A site made of exposed β-strands and loops poses a mixed chemical problem: a binder must satisfy polar backbone groups while fitting around aromatic, aliphatic and charged side chains. Here that site belongs to a BppU N-terminal domain-containing protein from Megasphaera elsdenii, and the binder is a 63-residue miniprotein. All structures and binding outcomes are computed, and none is measured.

Target sequence, possibly a single domain: MAKIKQTTPTHDFVVPQGEDFIFQLKLYTGDNTGKQPLNITGYQFRCEVREEAGDDSPAMTADCHIVNNVSGIVEIHFKADDSDTLELDGTYYGELSQYTYDVFEVDSDGLEKRILCGYLYVSPSVSNR

Starting binder: MEEREAPFVIFYEKDGEVESEEFSDEEEAERRFNALAEGGDLLIAEIWFFATEEERERYRRRR

Computed backbone of the complex, before any changes:
């Protein structure tokens, strides 16, 4: 297969505005003899959400925290209070507003790597005023 | 199917391309991931949103 290679895993999310949305990443450094969890002791993670990748500042920043450093598990949290502040273009639950996001890891030596990216589609909510 | 339909996603590199596969069952995703590792594919990550009933229960009980 001849494709332009983009090496960052890509996944899109749909979240209601004003809802806490949480997911976990389980990271590996596997080889052809089996999977090996990545020990992320001393790592840091960053997840920013923008309307467009080139914007000067993020529309919101997700909380990232290490759940299990030996097993390579980090939790990403799009907070309800943060998404509640977004000015969406949509006027009902089915009219999604498209944002872009990525997750960077910063290893213990300070080296940064984009490990996940995609679109974050935000659905307008009626409640939570 | 629950929200998001397939809450377990695996990512791996094959022949220099990142591939993904989605699963509704955690054990099935783990078996597939392990099989890919034995086949020599480069393993990258898993995403588990609403990944386990325990994780969803923790979320519902958060402070």

At the start, the binder's third strand pairs with the target, with binder Ile44, Glu46 and Trp48 making backbone hydrogen bonds to target Tyr28, Lys26 and Gln24. Every replacement is made in the binder and judged against the parent sequence, the best design so far.

Round 1. With Leu42Lys, predicted binding comes out far stronger than for the parent sequence. Leucine, on the third strand, only grazes target Gly30, whereas lysine lies against target Gly30, Asp31 and Asn32. A long, positive side chain plausibly suits this polar, acidic loop. The binder shifts, bringing its Leu43 onto target Tyr28 and its Ile47 onto target Phe13, while its Val18 gains a backbone hydrogen bond with target Gln6. Lys42 is carried forward.

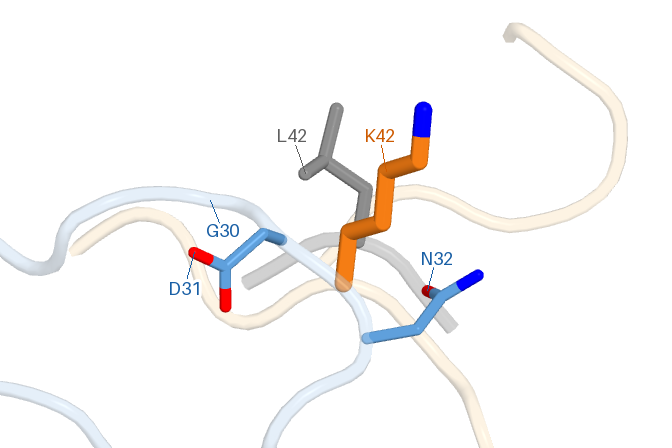
Leu42Lys beside target Gly30, Asp31 and Asn32, with the old side chain gray, the new one orange and target residues blue. These views use one predicted model apiece and draw its polar contacts as dashes; the description keeps to bonds found in a majority of the models.

Round 2. With Val18Leu + Glu22His + Ala37Asn, the binder's modelled hold loosens greatly. On the second strand, valine's contacts with target Gln6, Thr7 and Pro9 shrink to Pro9 alone, suggesting that leucine fits less well. Binder position 22 remains marginal, and position 37 moves from target Gly34 to Lys35. The separate effects are unresolved, and the parent stays.

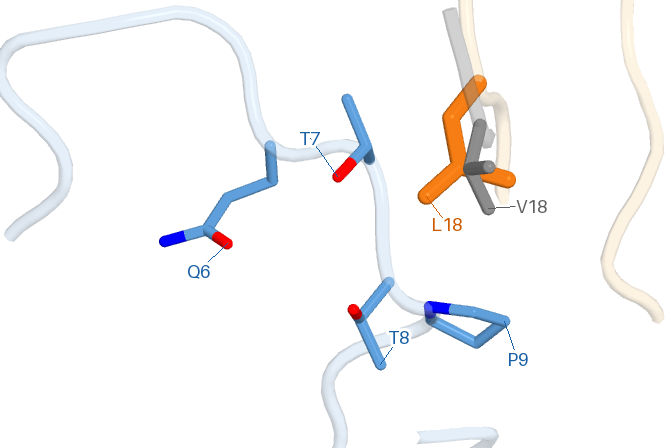
Val18Leu beside target Gln6, Thr7, Thr8 and Pro9.

Round 3. Our model suggests that Leu43Glu severely hinders recognition of the target. This third-strand leucine rests on target Tyr28 and Lys35 and shares a backbone hydrogen bond with target Gly30. The variant cannot be placed reliably. The site probably favors a nonpolar cover for the ring and the lysine's hydrocarbon stem over a carboxylate. Leucine stays.

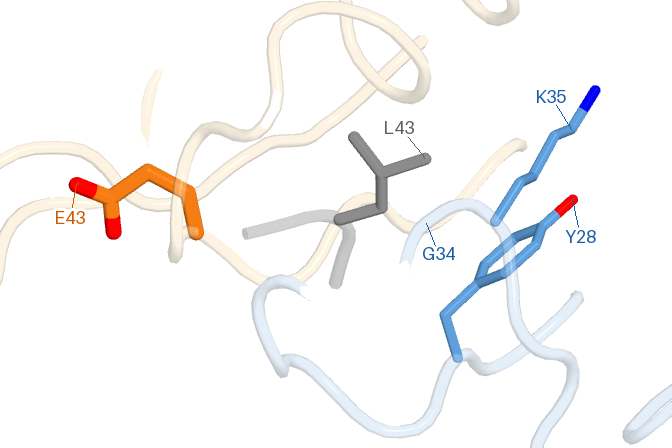
Leu43Glu, overlaid on the parent's pose, near target Tyr28, Gly34 and Lys35.

Round 4. Within the binder, Glu30Leu + Leu43Gln + Glu53Asp sharply decreases predicted affinity. No dependable complex emerges. Binder position 43 again turns polar, and Leu30 in the first helix cannot keep glutamate's salt bridge to target Lys35. Either could matter, while binder Glu53 has no persistent contact to lose. The set is dropped.

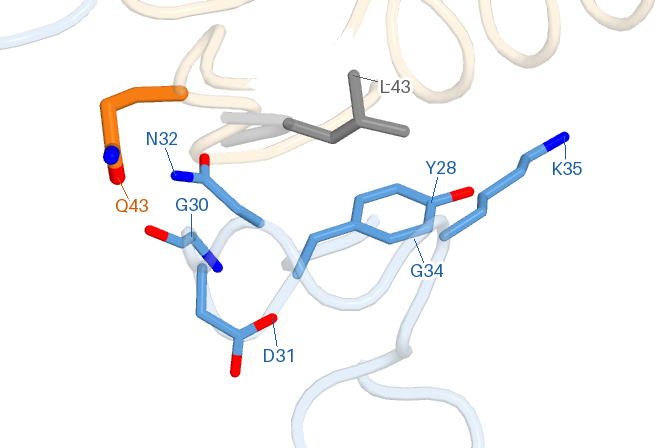
Leu43Gln, overlaid on the parent's pose, near target Tyr28, Gly30 and Lys35.

Round 5. Predicted affinity after Val9Ser + Phe11Met + Ile44Thr: greatly reduced. In the parent, first-strand Phe11 sits against target Pro9, Thr10 and Leu116, binder Val9 skims target His11, and binder Ile44 pairs with target Tyr28. The variant's placement is uncertain. Losing a ring and making both aliphatic residues polar may weaken the interface or the binder's own sheet. None is kept.

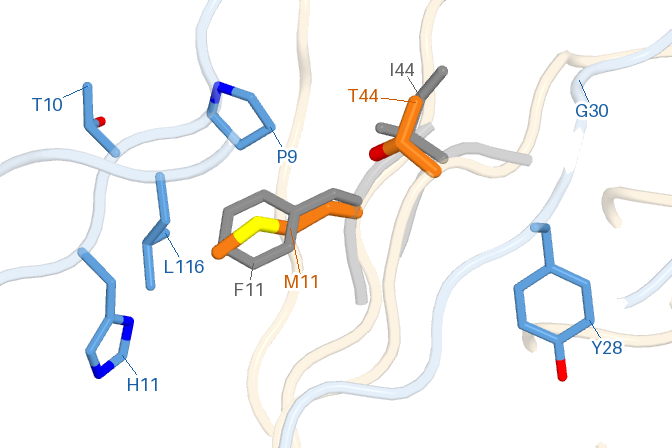
Phe11Met + Ile44Thr with target Pro9, Thr10, Tyr28 and Leu116.

Round 6. Where Val18Ile + Leu43Ile + Arg63Glu is made, computed affinity climbs. Binder Ile18 keeps valine's β-branching and covers target Thr7, Thr8 and Pro9, though the bond to Gln6 goes. Binder Ile43 retains target Tyr28 and trades Gly30 and Lys35 for Gly34. The binder's terminal residue leaves target Ile73 for a backbone-mediated hydrogen bond with Lys26. In the binder's second helix, Arg56 and Arg60 gain similar bonds to target Gln24 and Asn68. Credit cannot be divided, and all three replacements enter the parent sequence.

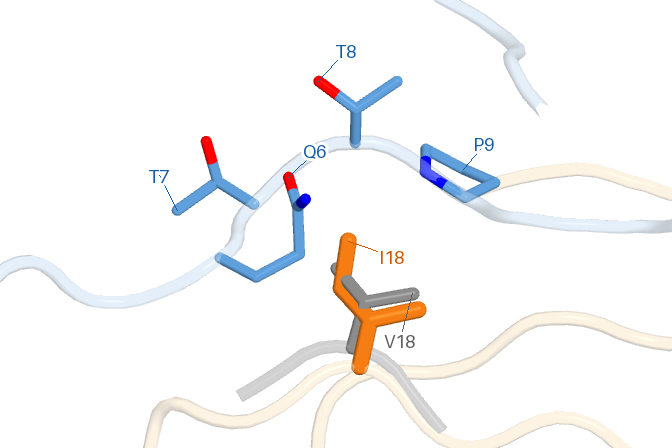
Val18Ile beside target Gln6, Thr7, Thr8 and Pro9.

Round 7. With Ile47Thr + Arg60Lys + Arg62Gln, predicted binding comes out far weaker than for the parent. Third-strand Ile47 nestles among target His11, Phe13, Phe23 and Leu116, while the smaller, polar threonine reaches only target Leu25. Binder Lys60 keeps its charge yet loses arginine's contacts with target Val67, Asn68 and Glu75, and binder Gln62 lets go of target Ser71. Both nonpolar and polar losses probably contribute. The parent stands.

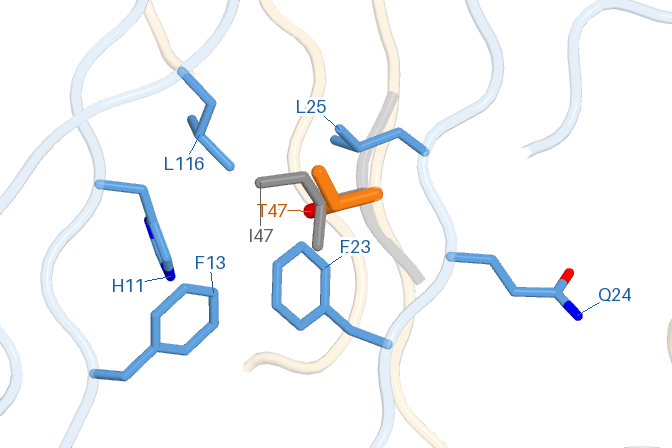
Ile47Thr among target His11, Phe13, Phe23, Leu25 and Leu116.

Round 8. With Arg56Leu, the modelled hold on the target loosens markedly. Arginine lies on target Ile22 and hydrogen-bonds with Gln24, whereas leucine makes no lasting contact. Binder Arg60 also loses target Val67 and Asn68, and binder Arg62 loses target Ser71. Because this replacement comes alone, it suggests that Arg56 helps seat the whole C-terminal segment. Arginine is retained.

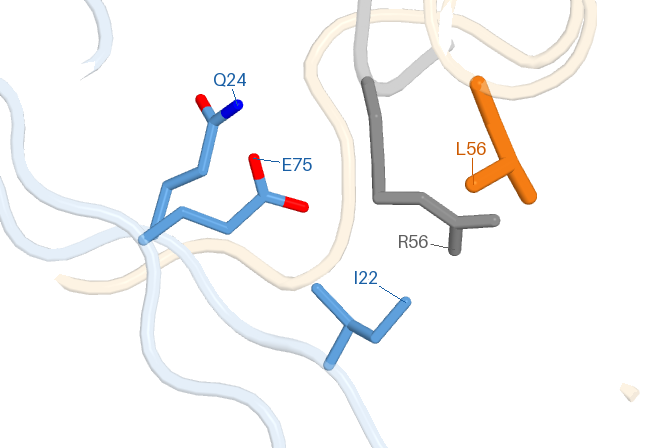
Arg56Leu near target Ile22, Gln24 and Glu75.

Round 9. Our model suggests that Phe11Lys + Arg60Met + Arg62Tyr strongly hinders recognition. There is no trustworthy pose, so the explanation rests on the parent's contacts. Binder Lys11 would bring charge against nonpolar target Pro9 and Leu116, and binder Met60 cannot form a salt bridge with target Glu75. The set is discarded.

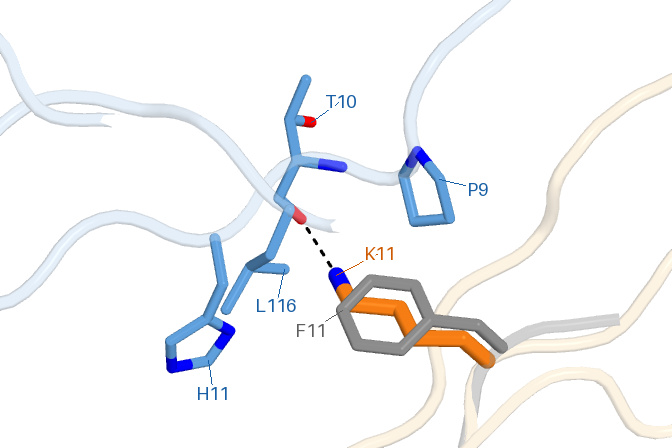
Phe11Lys near target Pro9, Thr10, His11 and Leu116.

Round 10. The Ile18Gln + Ile43Met + Glu46Val change greatly decreases the binder's expected affinity. Binder Gln18 holds only target Pro9, and binder Met43 merely brushes target Tyr28 and Gly30. Binder Val46 preserves the backbone pairing with target Lys26 but loses glutamate's hydrogen bond and packing with target Tyr28. Thinner coverage of that tyrosine is a likely contributor. The parent is unchanged.

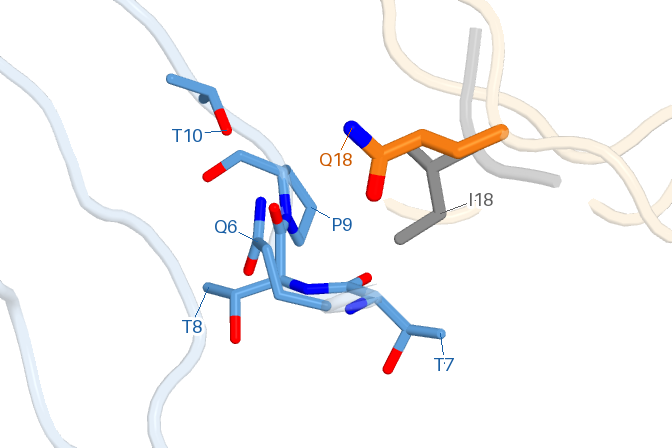
Ile18Gln beside target Gln6 through Thr10.

Round 11. Computed affinity after Ala45Arg + Arg56Val + Tyr59Trp: much reduced. The variant finds no convincing pose. Binder Ala45 lies close to target Leu25 through Tyr28, where arginine may crowd the paired strands, and binder Tyr59 only skims target Gln24 and Ile73. Given round 8, losing Arg56 could be enough by itself. Nothing is carried forward.

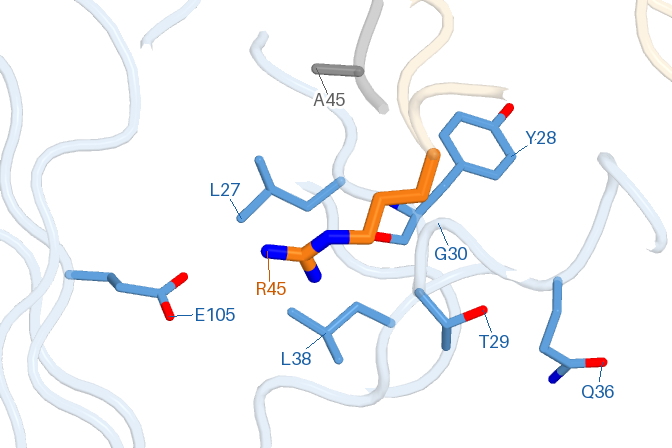
Ala45Arg, overlaid on the parent's pose, near target Leu27, Tyr28, Leu38 and Glu105.

Round 12. Where Phe11Leu + Ile18Gly + Glu63Met is made, predicted affinity falls steeply. Binder Leu11 keeps target Pro9 and Leu116 but misses Thr10. Binder Gly18 regains the backbone bond to target Gln6, yet has no side chain to cover Thr7 through Pro9. Binder Met63 exchanges the bond with target Lys26 for contact with Ile73. New contacts elsewhere, including binder Val9 on target His11, apparently do not compensate. The parent stays.

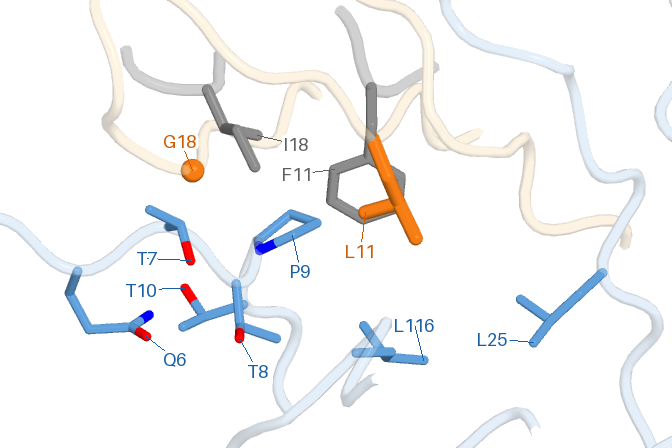
Ile18Gly + Phe11Leu with target Gln6 through Thr10, Leu25 and Leu116.

Round 13. With Ile47Arg + Trp48Met + Arg62Glu, modelled binding comes out far weaker than for the parent. In a shifted pose, binder Arg47 lies against target Phe13, Phe23 and Leu25, probably a costly setting for a charge. Binder Met48 keeps its backbone pairing but loses tryptophan's broad contact with target Gln24, Lys26 and Ile73. Binder Glu62 gives up the bond to target Ser71. All three are dropped.

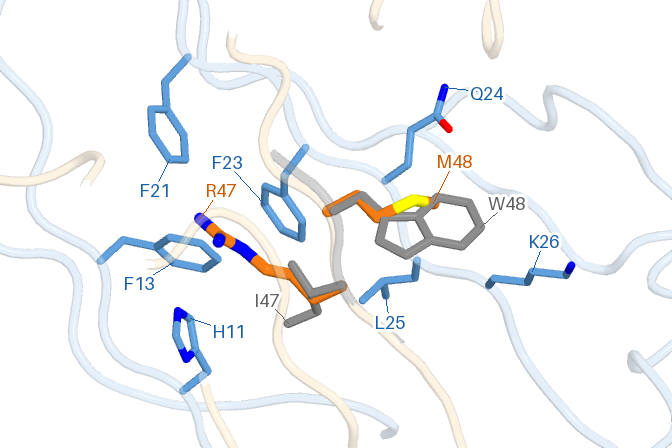
Ile47Arg + Trp48Met with target Phe13, Phe23, Gln24, Leu25 and Lys26.

Round 14. With Glu3Ala + Phe11Pro + Glu63Tyr, the predicted hold loosens greatly. Binder Pro11 touches only target Pro9 and, lacking an amide hydrogen, may distort the first strand. Binder Tyr63 settles on target Lys26 and Ile73 as binder Trp48 loses its packing on Gln24 and Lys26, hinting at competition for that surface. Binder position 3 stays off the interface. The parent is kept.

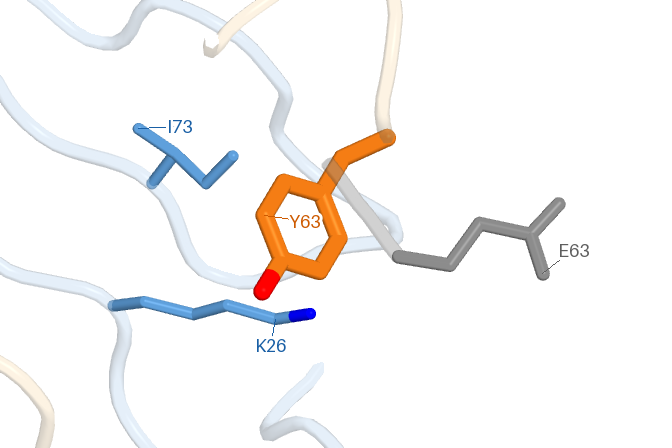
Glu63Tyr near target Lys26 and Ile73, with the parent overlaid on the variant's pose.

Round 15. Our model suggests that Arg4Phe + Phe33Trp + Arg60Ile hinders recognition. Binder Trp33, in the first helix, keeps target Tyr28 and Lys35 and adds a hydrogen bond to the tyrosine, while binder position 4 remains unengaged. Binder Ile60 retains target Val67 and Asn68, but the salt bridge to target Glu75 passes to binder Arg56, which leaves target Ile22. This partial compensation may explain why the loss is not larger. The set is not adopted.

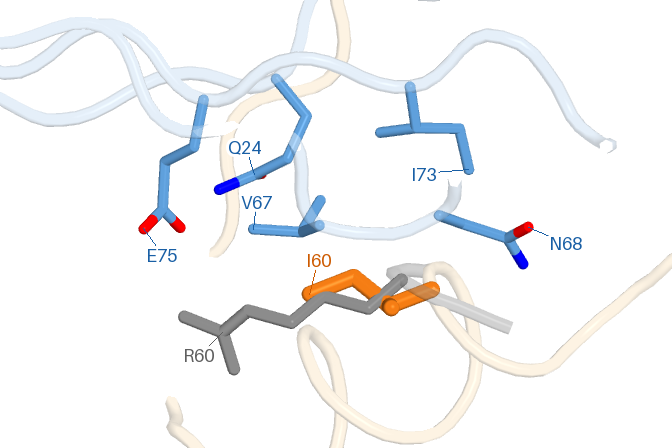
Arg60Ile near target Val67, Asn68 and Glu75.

Round 16. Within the binder, Ala45Gly + Arg60Met + Glu63Met sharply decreases computed affinity. Binder Gly45, like alanine, makes only glancing contact. Binder Met60 loses the polar links to target Asn68 and Glu75, and binder Met63 moves from target Lys26 to Ile73. The binder's Arg56 and Arg62 also lose their hydrogen bonds, so a weakened C-terminal network is the likely cause. The parent stands.

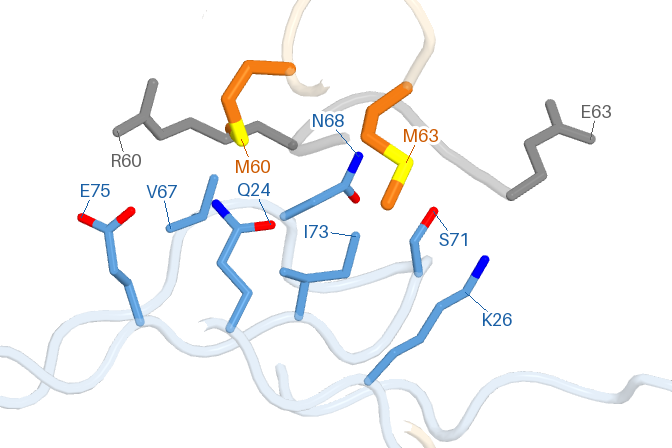
Arg60Met + Glu63Met with target Lys26, Val67, Asn68, Ile73 and Glu75.

Round 17. Predicted affinity after Arg4Lys + Ala45Gly + Phe49Asn: improved. Binder Asn49, in the loop after the third strand, meets target Phe13 and Phe23 just as phenylalanine does. Binder Lys4 has no stable partner, and binder Gly45 only skims the target strand. The contacts do not explain the gain. All three join the parent sequence.

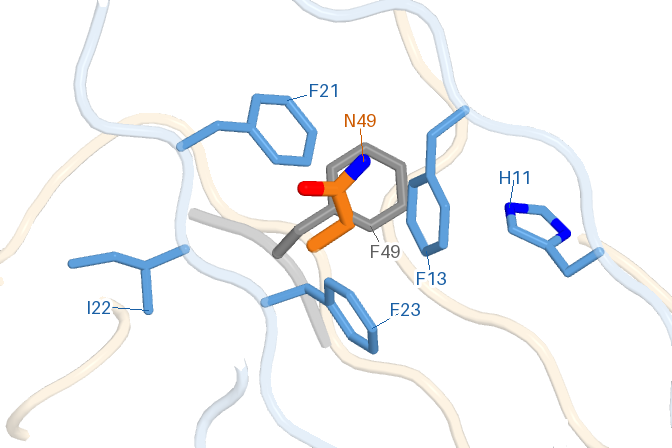
Phe49Asn near target Phe13, Phe21 and Phe23.

Round 18. Where Ala37Pro + Phe50Leu + Glu63Arg is made, expected affinity drops steeply. Binder Pro37 loses target Lys35 and may disturb the first helix, and the charge reversal at binder position 63 comes with loss of the bond to target Lys26. Binder Leu50, where phenylalanine is only marginally involved, pairs with the backbone of target Ile22 and rests on Gln24. However, the binder shifts and its Trp48 loses packing on target Gln24 and Ile73. The set is dropped.

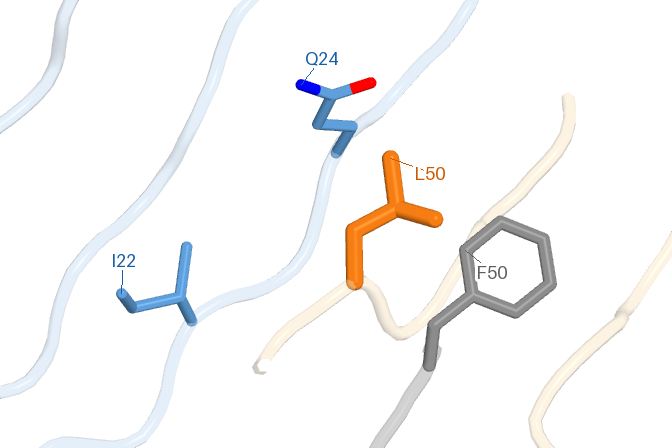
Phe50Leu beside target Ile22 and Gln24.

The best design comes from round 17 and is predicted to bind far better than the start, with a confidently modelled interface. It carries Arg4Lys + Val18Ile + Leu42Lys + Leu43Ile + Ala45Gly + Phe49Asn + Arg63Glu.

Final sequence: MEEKEAPFVIFYEKDGEIESEEFSDEEEAERRFNALAEGGDKIIGEIWNFATEEERERYRRRE

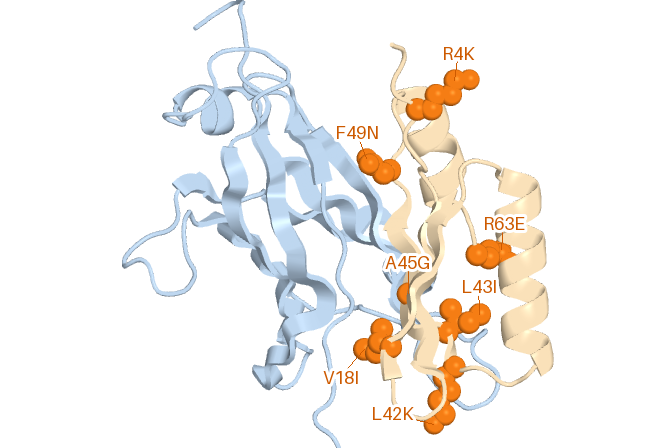
The final complex, with the target pale blue, the binder pale orange and side chains that differ from the start as orange spheres.

The predictions favor a binder that pairs its positions 44, 46 and 48 with the target strand and surrounds that pairing with fitted side chains. They favor Ile47 against the target's aromatic patch, Phe11 over target Pro9 and Leu116, and a broad ring such as Trp48 across target Gln24, Lys26 and Ile73. Binder position 18 does best with a nonpolar, β-branched residue. Target Tyr28 is best covered by binder leucine or isoleucine at 43 together with Glu46.

At the edges, the predictions favor polar residues: binder Lys42 by the target loop around Asp31, Arg56 on target Ile22 and Gln24, Arg60 facing target Glu75, and Arg62 and Glu63 reaching target Ser71 and Lys26. They disfavor charge at binder positions 11, 43 and 47, a bulky residue at 45, proline in the contacting strand or helix, and nonpolar replacements for the second helix's contacting arginines. The evidence is most direct at positions 42, 43 and 56, each changed alone, and the rest is inferred from combined replacements.